Target, a phage baseplate plug family protein from Veillonella (possibly a single domain of it): MYQIELADANDFVTKVTLDGDIYYLHFAWSGTMWTLDVRDSNNIDIVRGIAVRANYPLLLPYSRLLPLKGQLLVIINAKDLDITRSDFVEGRAKLVYMTAEEVEAIATSIS

Starting design, an 80-residue minibinder: GYQLKLFLKKLKENEYVLIVVIKDDEGLQALFFIIDSKEKAEKIMKKLRKMYKSKSKKELIEFIKEELGDPSVFPLKKNQ

Structure prediction before any mutation:
């Protein structure tokens, strides 16, 4: 698994390599939450308007639209799971990508 | 009863993710925590393994919440 870093800005695009392929992630702070668009290697939108929330794999609802087989997770050790504008930059929240192999290893770890 | 499995993943120097996998009669779930030292993570893992032998799931989760805060929970079911 590896971390995706968010910039200290309300709107930005970051380049990532996921499953060996290049994607552009567009993050925007709406005033109440972070939103995410996933773009292909040509910076063209594949999926728009993903709500960045804890306790849910962010890409799972979009598995038919994305060739990605891993999962994108928000990890936060907080009593309320509402993600603030600064939680990623301040390190209270982490955005991580888990490969499909990692997800499978965890899912099958208890038979 | 319940079953327990633990994973420790390194993100970078002094940043780790502890993964606590719990299976009971309601299903399988994974709890994810950010921990800022390997030594702290290993100490917590050792305590959790000891508690697994003698404590309920509720008691184990209460210990985790006191030490690490509320978990990020991830349902790991692929198919029904």
């Amino acid at each position: 698994m590896y971390q995706i870093e968010l910039a200290d800005a309300n709107d930005f695009v970051t380049k990532v390599t996921l499953d060996g392929d290049i994607y552009y992630l567009h993050f925007a702070w709406s005033g109440t939450m972070w939103t995410l668009d996933v773009r292909d290697s040509n910076n063209i939108d594949i999926v728009r308007g993903i709500a960045v929330r804890a306790n849910y794999p962010l890409l799972l609802p979009y598995s038919r639209l994305l060739p990605l087989k891993g999962q994108l997770l928000v990890i936060i050790n907080a009593k309320d799971l509402d993600i603030t504008r600064s939680d990623f930059v301040e390190g209270r929240a982490k955005l991580v990508y888990m490969t499909a192999e990692e997800v499978e290893a965890i899912a099958t770890s208890i038979s | 009863g319940y079953q327990l499995k633990l994973f420790l993943k390194k993100l970078k120097e002094n940043e780790y993710v502890l993964i606590v996998v719990i299976k009971d009669d309601e299903g399988l779930q994974a709890l994810f925590f950010i921990i800022d030292s390997k030594e702290k993570a290993e100490k917590i893992m050792k305590k959790l393994r000891k508690m697994y032998k003698s404590k309920s799931k509720k008691e184990l989760i209460e210990f985790i919440k006191e030490e690490l805060g509320d978990p990020s929970v991830f349902p790991l079911k692929k198919n029904q």

The site spans the target's N-terminal residues, a sheet surface bearing L73, I75, K94, V96 and M98, the loops around N55 and N77, and the C-terminal stretch around I106 and I110. The binder meets it with three strands and the loop after its second helix. All structures and binding outcomes here are computed, and none is measured.

The first trial is L68K, in the binder's second helix, where the leucine only grazes target N77. From what the model says, L68K likely has no effect on binding. The lysine grazes the same residue, and binder S72 slips off target I75. The starting design remains the incumbent, the best design so far.

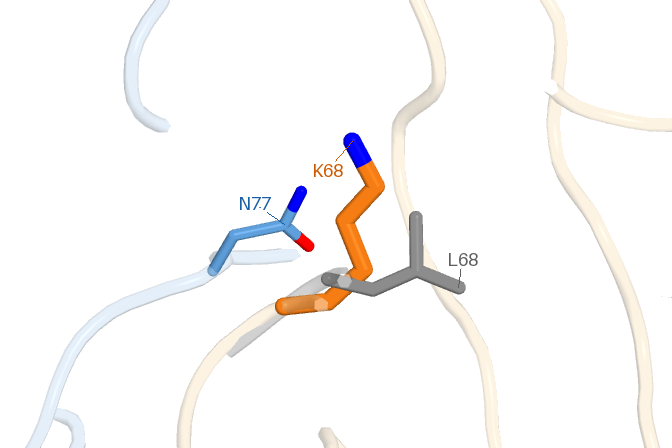
L68K beside target N77, with the old side chain in gray, the new one in orange and target residues in blue. Dashes in these pictures mark polar contacts in a single prediction; the discussion ignores those that don't recur across predictions.

Next is I34V/L76D. I34, in the third strand, rests against target I75, A93 and K94 and makes a backbone hydrogen bond to target N77, while loop residue L76 lies against target I106 and A107. The variant's predicted binding is on par with the incumbent's, and it is not kept. The shorter valine retains only target I75 and the backbone bond, and the aspartate finds no lasting partner. Binder K9 gains contact with target E102, which may offset some of the lost packing.

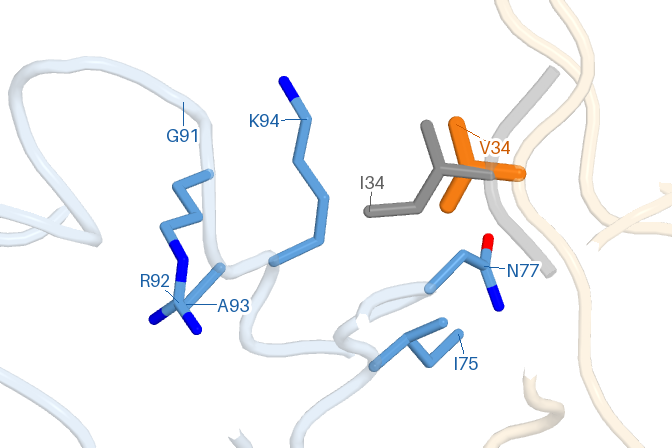
I34V with target I75, N77, A93 and K94.

L28M changes a third-strand leucine at the fringe of target A107 and I110. Taken alone, the variant may well bind as tightly as the incumbent, by the model's estimate. The flexible methionine settles against target A107, apparently too small a gain to matter, and L28 stays.

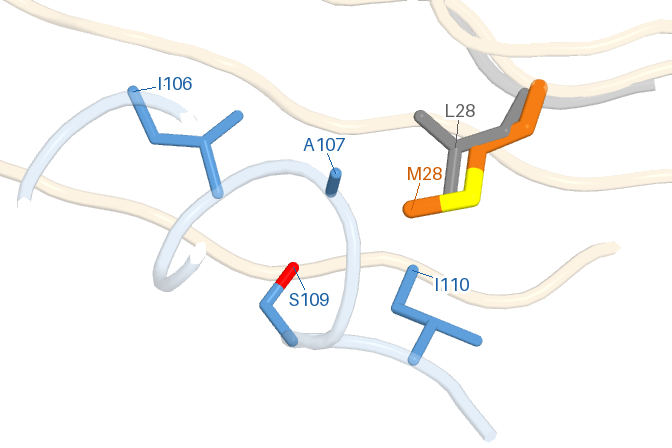
L28M near target I106, A107, S109 and I110.

D70Y/V73I alters the binder's loop, where D70 lies against target A78 and K79 and the backbone of V73 hydrogen-bonds to target N55. The prediction is an improvement on the incumbent, and both replacements are carried forward. Y70 and I73 keep those contacts, and the backbones of binder Y70 and L68 now bond to target N77. Larger side chains may steady the loop in a shape that pairs with the target's backbone, though neither replacement can be credited separately.

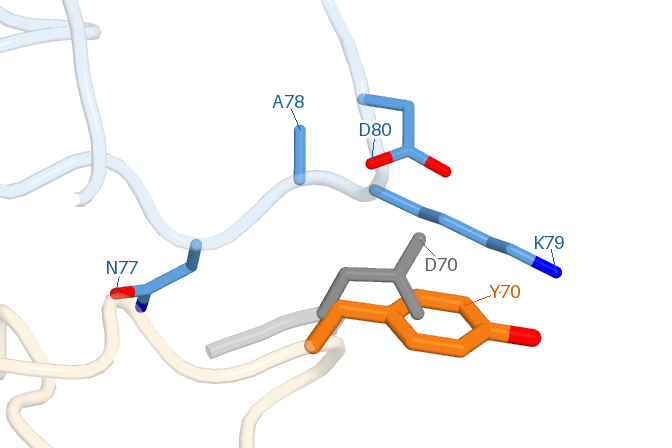
D70Y with target N77, A78, K79 and D80.

K23Q replaces a second-strand lysine that leans on target I110. Introduced into the incumbent, it produces a predicted loss in binding and is dropped. Glutamine still reaches target I110, but the bonds from binder L68 and Y70 to target N77 disappear. The local contacts do not explain that distant change.

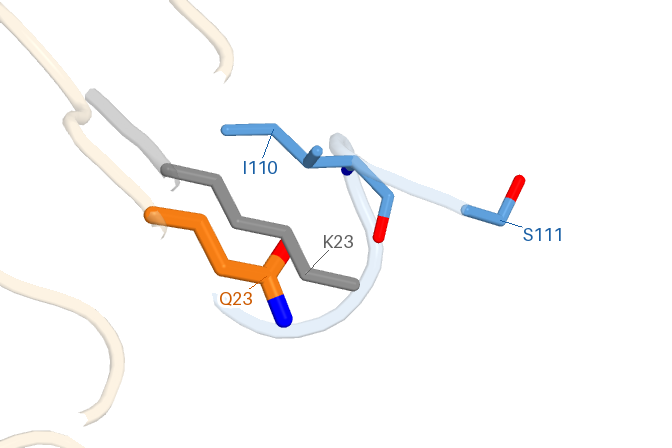
K23Q beside target I110 and S111.

V17K places a lysine in the second strand, where valine sits against target M1 and I75. Grafting it onto the incumbent is predicted to loosen the grip greatly, so V17 stays. The model cannot place this variant on the target with any certainty, which leaves no new contacts to read. A long, charged side chain probably cannot be buried between these hydrophobic neighbours.

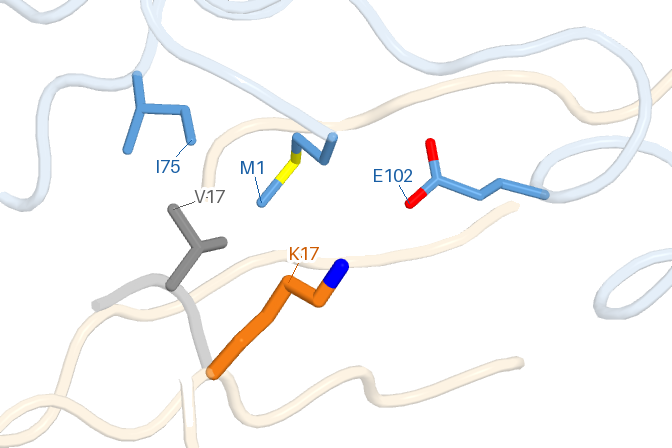
V17K with target M1, I75 and E102.

F7Y/K12L changes the first strand. F7 covers target I106 and S109, and K12 forms a salt bridge with target E5. From what the model says, the pair likely diminishes binding, and it is discarded. The tyrosine hydrogen-bonds to target S109 but gives up the packing against I106, while the leucine loses the salt bridge and merely brushes target Q3. Several contacts with target N77 and A93 also go. Either replacement could be responsible.

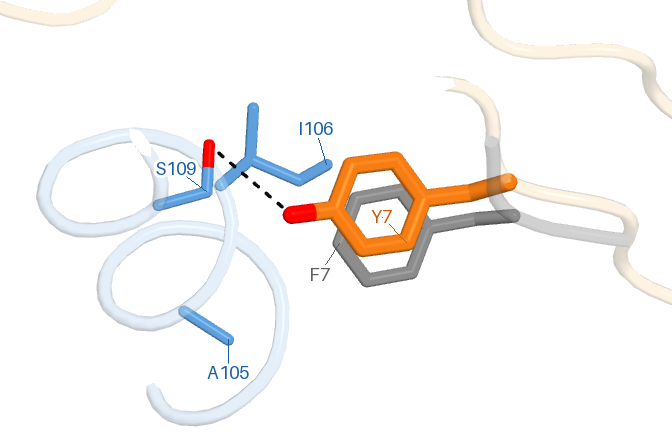
F7Y with target A105, I106 and S109.

I34L returns to the isoleucine that meets target I75, A93 and K94 and bonds to target N77. This variant's computed binding is stronger than the incumbent's, and it becomes the new incumbent. Leucine keeps the same partners, although binder F33 leaves target N77. Since the two side chains are isomers, the gain may come from shape, with leucine's more distant branch fitting this hydrophobic patch more comfortably.

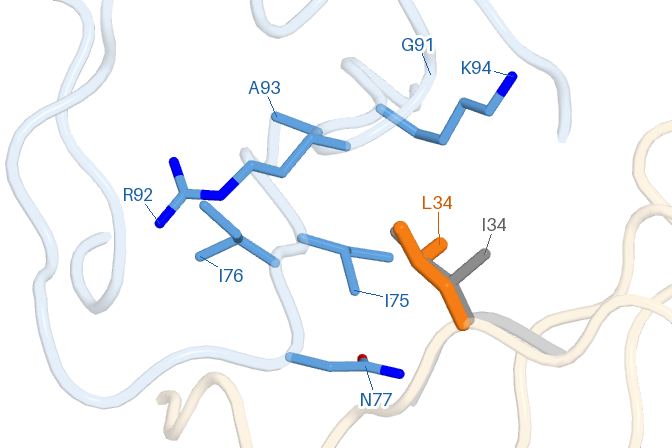
I34L among target I75, I76, N77, G91, R92, A93 and K94.

I64L lies in the second helix, at a position with no persistent contact with the target. Taken alone, the variant is predicted to bind more tightly than the incumbent, and L64 is carried forward. The leucine also stays clear of the target, so contacts do not explain the gain. Leucine generally suits helices better than isoleucine and may help support the nearby binding loop.

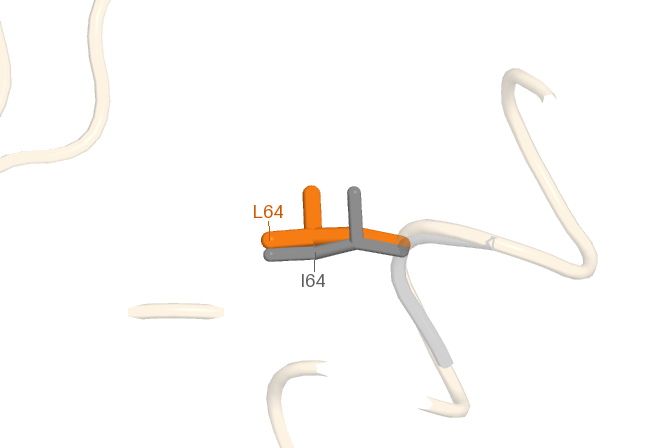
I64L, with no target residue close enough to be drawn.

In V21A/Y70Q, the second-strand valine rests on target I110. The tyrosine lies against target A78 and K79, its backbone now paired with those of target N77 and A78. The model registers a regression, and the incumbent stands. Alanine hardly reaches target I106 and I110, and glutamine keeps the packing but loses the backbone pairing. Binder L28 moves onto target I110 as F7 leaves target S109. Both the smaller side chain and the unpaired loop are plausible causes.

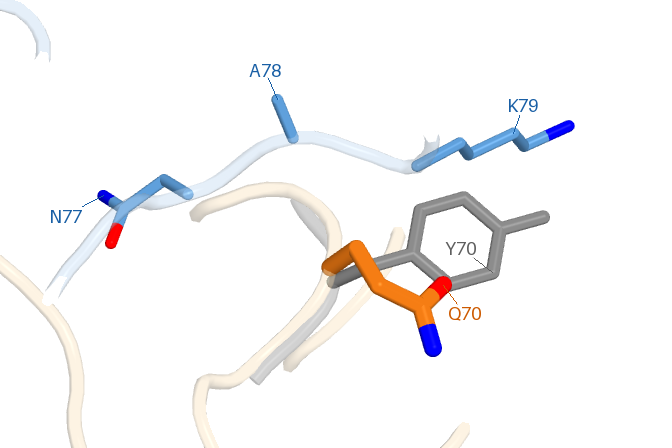
Y70Q with target N77, A78 and K79.

L68S/Y70L replaces both binder residues whose backbones hold the target's loop at N77 and A78. Introduced into the incumbent, the pair produces a large predicted loss and is set aside. Neither new residue keeps a stable contact. Binder S72 also releases target I75 and I76, and L34 leaves target A93, although V21 gains target I106. Side chains influence where the backbone sits, so these two together may let this edge of the interface peel away.

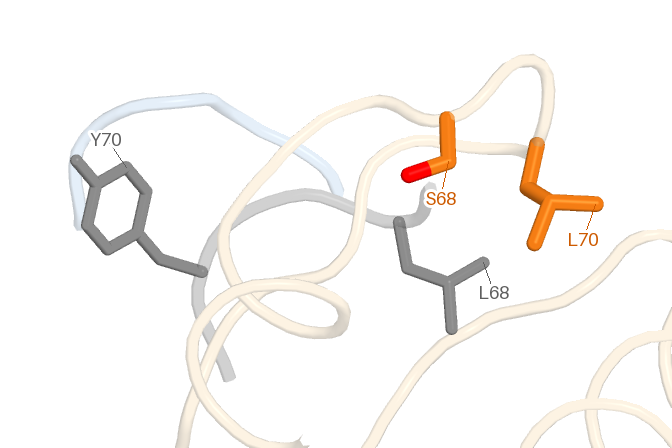
Y70L and L68S, with the old binder laid onto the new pose and no target residue close enough to be drawn.

E15N/K23S removes two charges from the second strand. E15 forms a salt bridge with target K94, and K23 touches target I110 and now also hydrogen-bonds to the backbone of target S111. Grafting the pair onto the incumbent leaves the predicted grip unchanged, and it is not adopted. Asparagine substitutes a hydrogen bond to target K94, and serine keeps target I110 without the S111 bond. Neither charge seems essential in this combination, so lost charge alone is a doubtful explanation for K23Q.

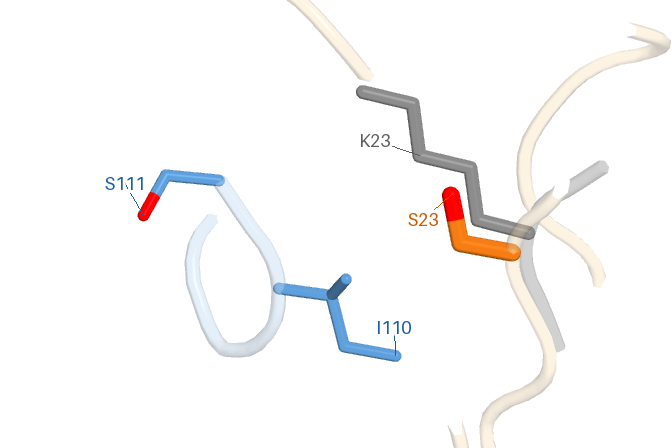
K23S beside target I110 and S111.

P71A replaces a loop proline that only skims target N55 and I76. From what the model says, it likely has no effect on binding, and P71 stays. Alanine is just as peripheral, and binder Y70 loses its backbone bond to target A78. That bond and the proline's rigidity both appear dispensable here.

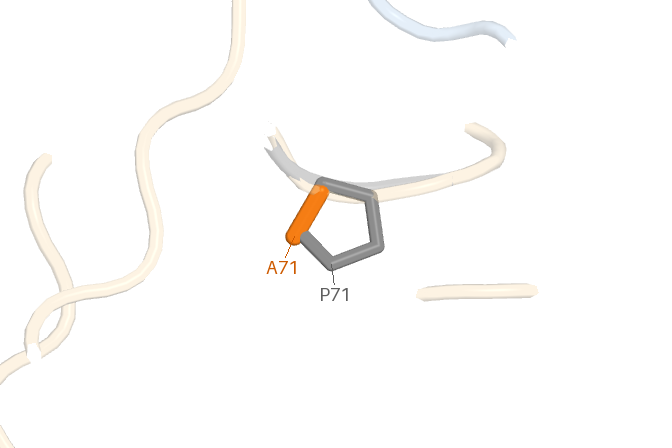
P71A, with no target residue close enough to be drawn.

L11E/A30L changes the first and third strands. L11 nestles against target M1, K94 and V96, while A30 is at the edge of target I106. The variant's modelled binding is far weaker than the incumbent's, and it is dropped. The glutamate forms a salt bridge with target K94 but abandons M1 and V96, and L30 reaches target I106. A few contacts appear elsewhere, but the salt bridges from binder K9 to target E102 and from binder K12 to target E5 break. A charge in leucine's hydrophobic seat is a likely cause, though crowding by L30 cannot be excluded.

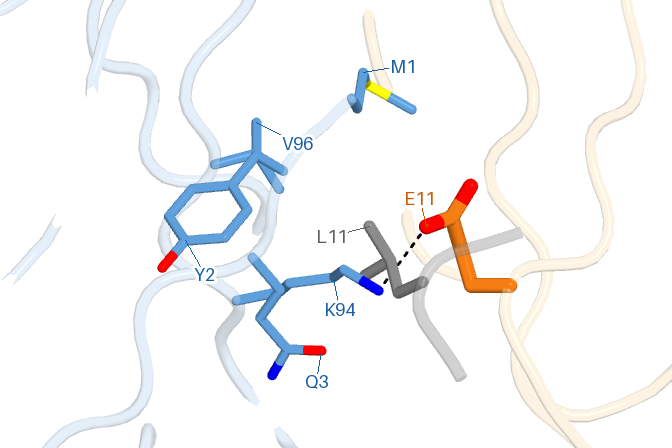
L11E with target M1, Y2, Q3, K94 and V96.

K5M/L68K combines a first-strand position, where lysine lies along target S109 and I110, with the leucine whose backbone bonds to target N77. The variant is expected to bind much less tightly than the incumbent and is not kept. Methionine preserves the lysine's contacts. K68 touches target N77 without the bond, binder Y70 loses its own bond to that residue, and binder L11 and S72 shed some packing. L68K was neutral before the N77 bonds existed and may cost more now, but K5M could also contribute.

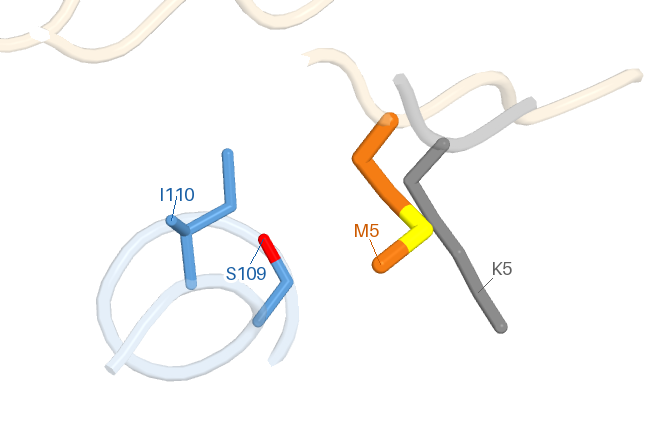
K5M beside target S109 and I110.

L34Y/L76K replaces the leucine against target I75, A93 and K94 and the one against target I106 and A107. The computed result is a regression, so both leucines stay. Tyrosine keeps target K94 and the N77 bond but loses I75 and A93, and the lysine turns toward target N55. The ring may be too bulky for its patch. Position 76 accepted aspartate alongside I34V, which points tentatively to L34Y, although this trial does not separate the two.

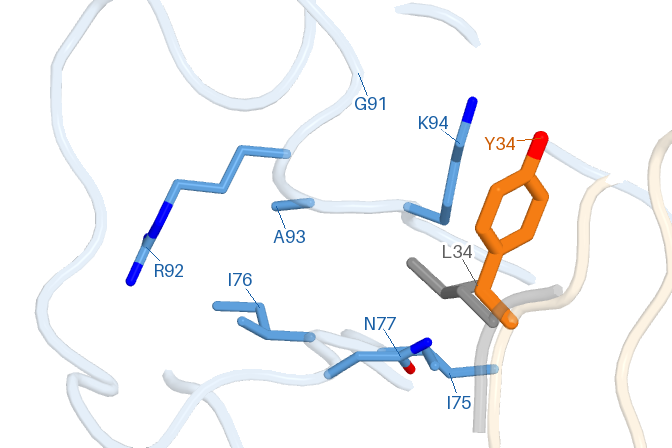
L34Y among target I75, I76, N77, G91, R92, A93 and K94.

F74Y adds a hydroxyl to the loop phenylalanine that spans target N55, Y56, P57 and L73. Introduced into the incumbent, it produces no net change in predicted binding, and F74 stays. Tyrosine keeps target P57 and L73 while losing the others, suggesting that the ring's hold on these hydrophobic residues is what counts.

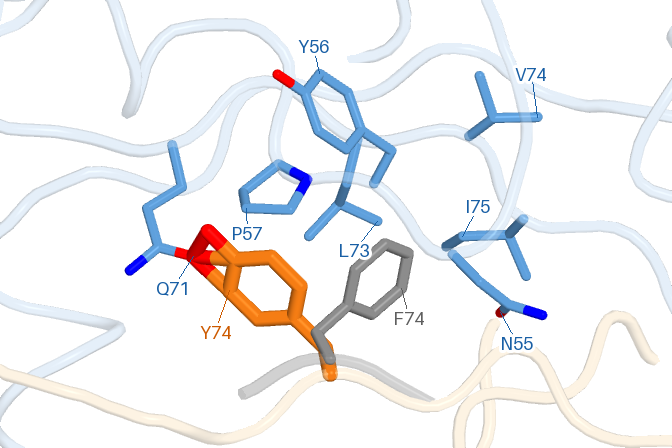
F74Y with target N55, Y56, P57 and L73.

L11H changes only the leucine seated against target M1, K94 and V96. Grafting it onto the incumbent is computed to loosen the grip sharply, and it is discarded. Histidine touches target M1 and Q3 but leaves K94 and V96, and binder K9 loses target M1 and E102. A flat, polar ring seems a poor substitute for an aliphatic side chain here.

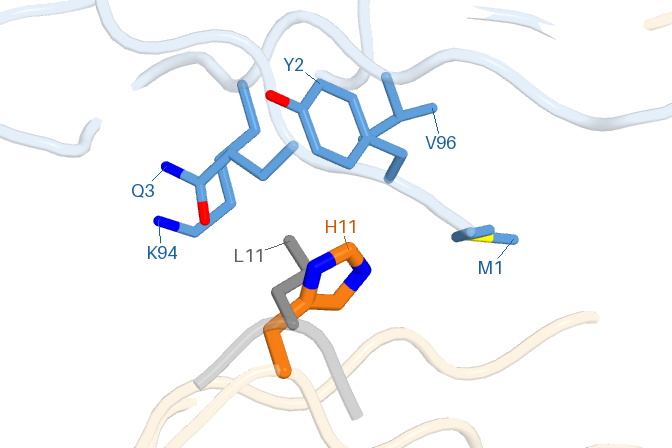
L11H with target M1, Y2, Q3, K94 and V96.

L11Q puts a flexible, uncharged amide in the same seat, in place of leucine's contacts with target M1, K94 and V96. From what the model says, it likely diminishes binding greatly, and L11 stays. Glutamine retains only target M1. Binder E15 moves against target K94, but the salt bridge from binder K9 to target E102 breaks again. Every polar residue tried at position 11 loses target V96, suggesting that the position needs hydrophobic packing.

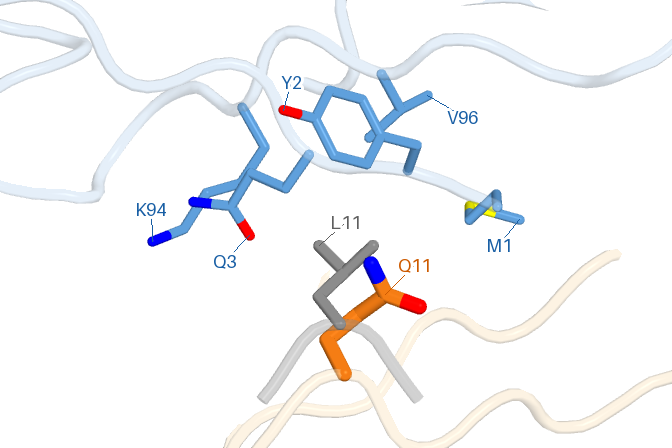
L11Q with target M1, Y2, Q3, K94 and V96.

The best design overall carries I34L/I64L/D70Y/V73I. It is predicted to bind far better than the start, and its modelled interface is confident.

Final sequence: GYQLKLFLKKLKENEYVLIVVIKDDEGLQALFFLIDSKEKAEKIMKKLRKMYKSKSKKELIEFLKEELGYPSIFPLKKNQ

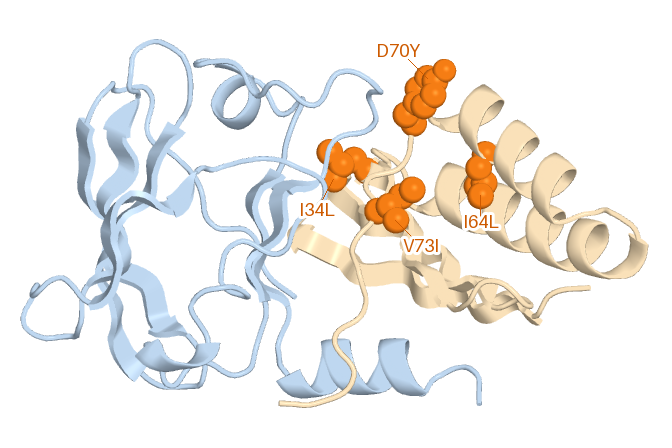
The whole final complex, with the target in pale blue, the binder in pale orange and the side chains that differ from the start as orange spheres.

The predictions favor a binder that covers the target's M1, I75, V96 and the stalk of K94 with medium-sized aliphatic side chains: leucine at 11, valine at 17 and leucine at 34. Polar residues at 11 and lysine at 17 are the clearest things to avoid, and a large aromatic at 34 is suspect. They also favor a loop whose backbone pairs with target N77, seen with L68, Y70 and I73, and leucine at 64 away from the interface. An aromatic at 74, either phenylalanine or tyrosine, suits target P57 and L73.

Against target I106 and I110, the favored design keeps hydrophobic F7 and V21, along with K5 and K23, though the evidence here comes mostly from paired replacements. Binder K9, K12 and E15 complement target E102, E5 and K94, and positions 15, 28, 71 and 76 show some latitude. In these models, variants that trade hydrophobic packing on the first strand for a new hydrogen bond or salt bridge fare worse, so that packing is worth preserving first.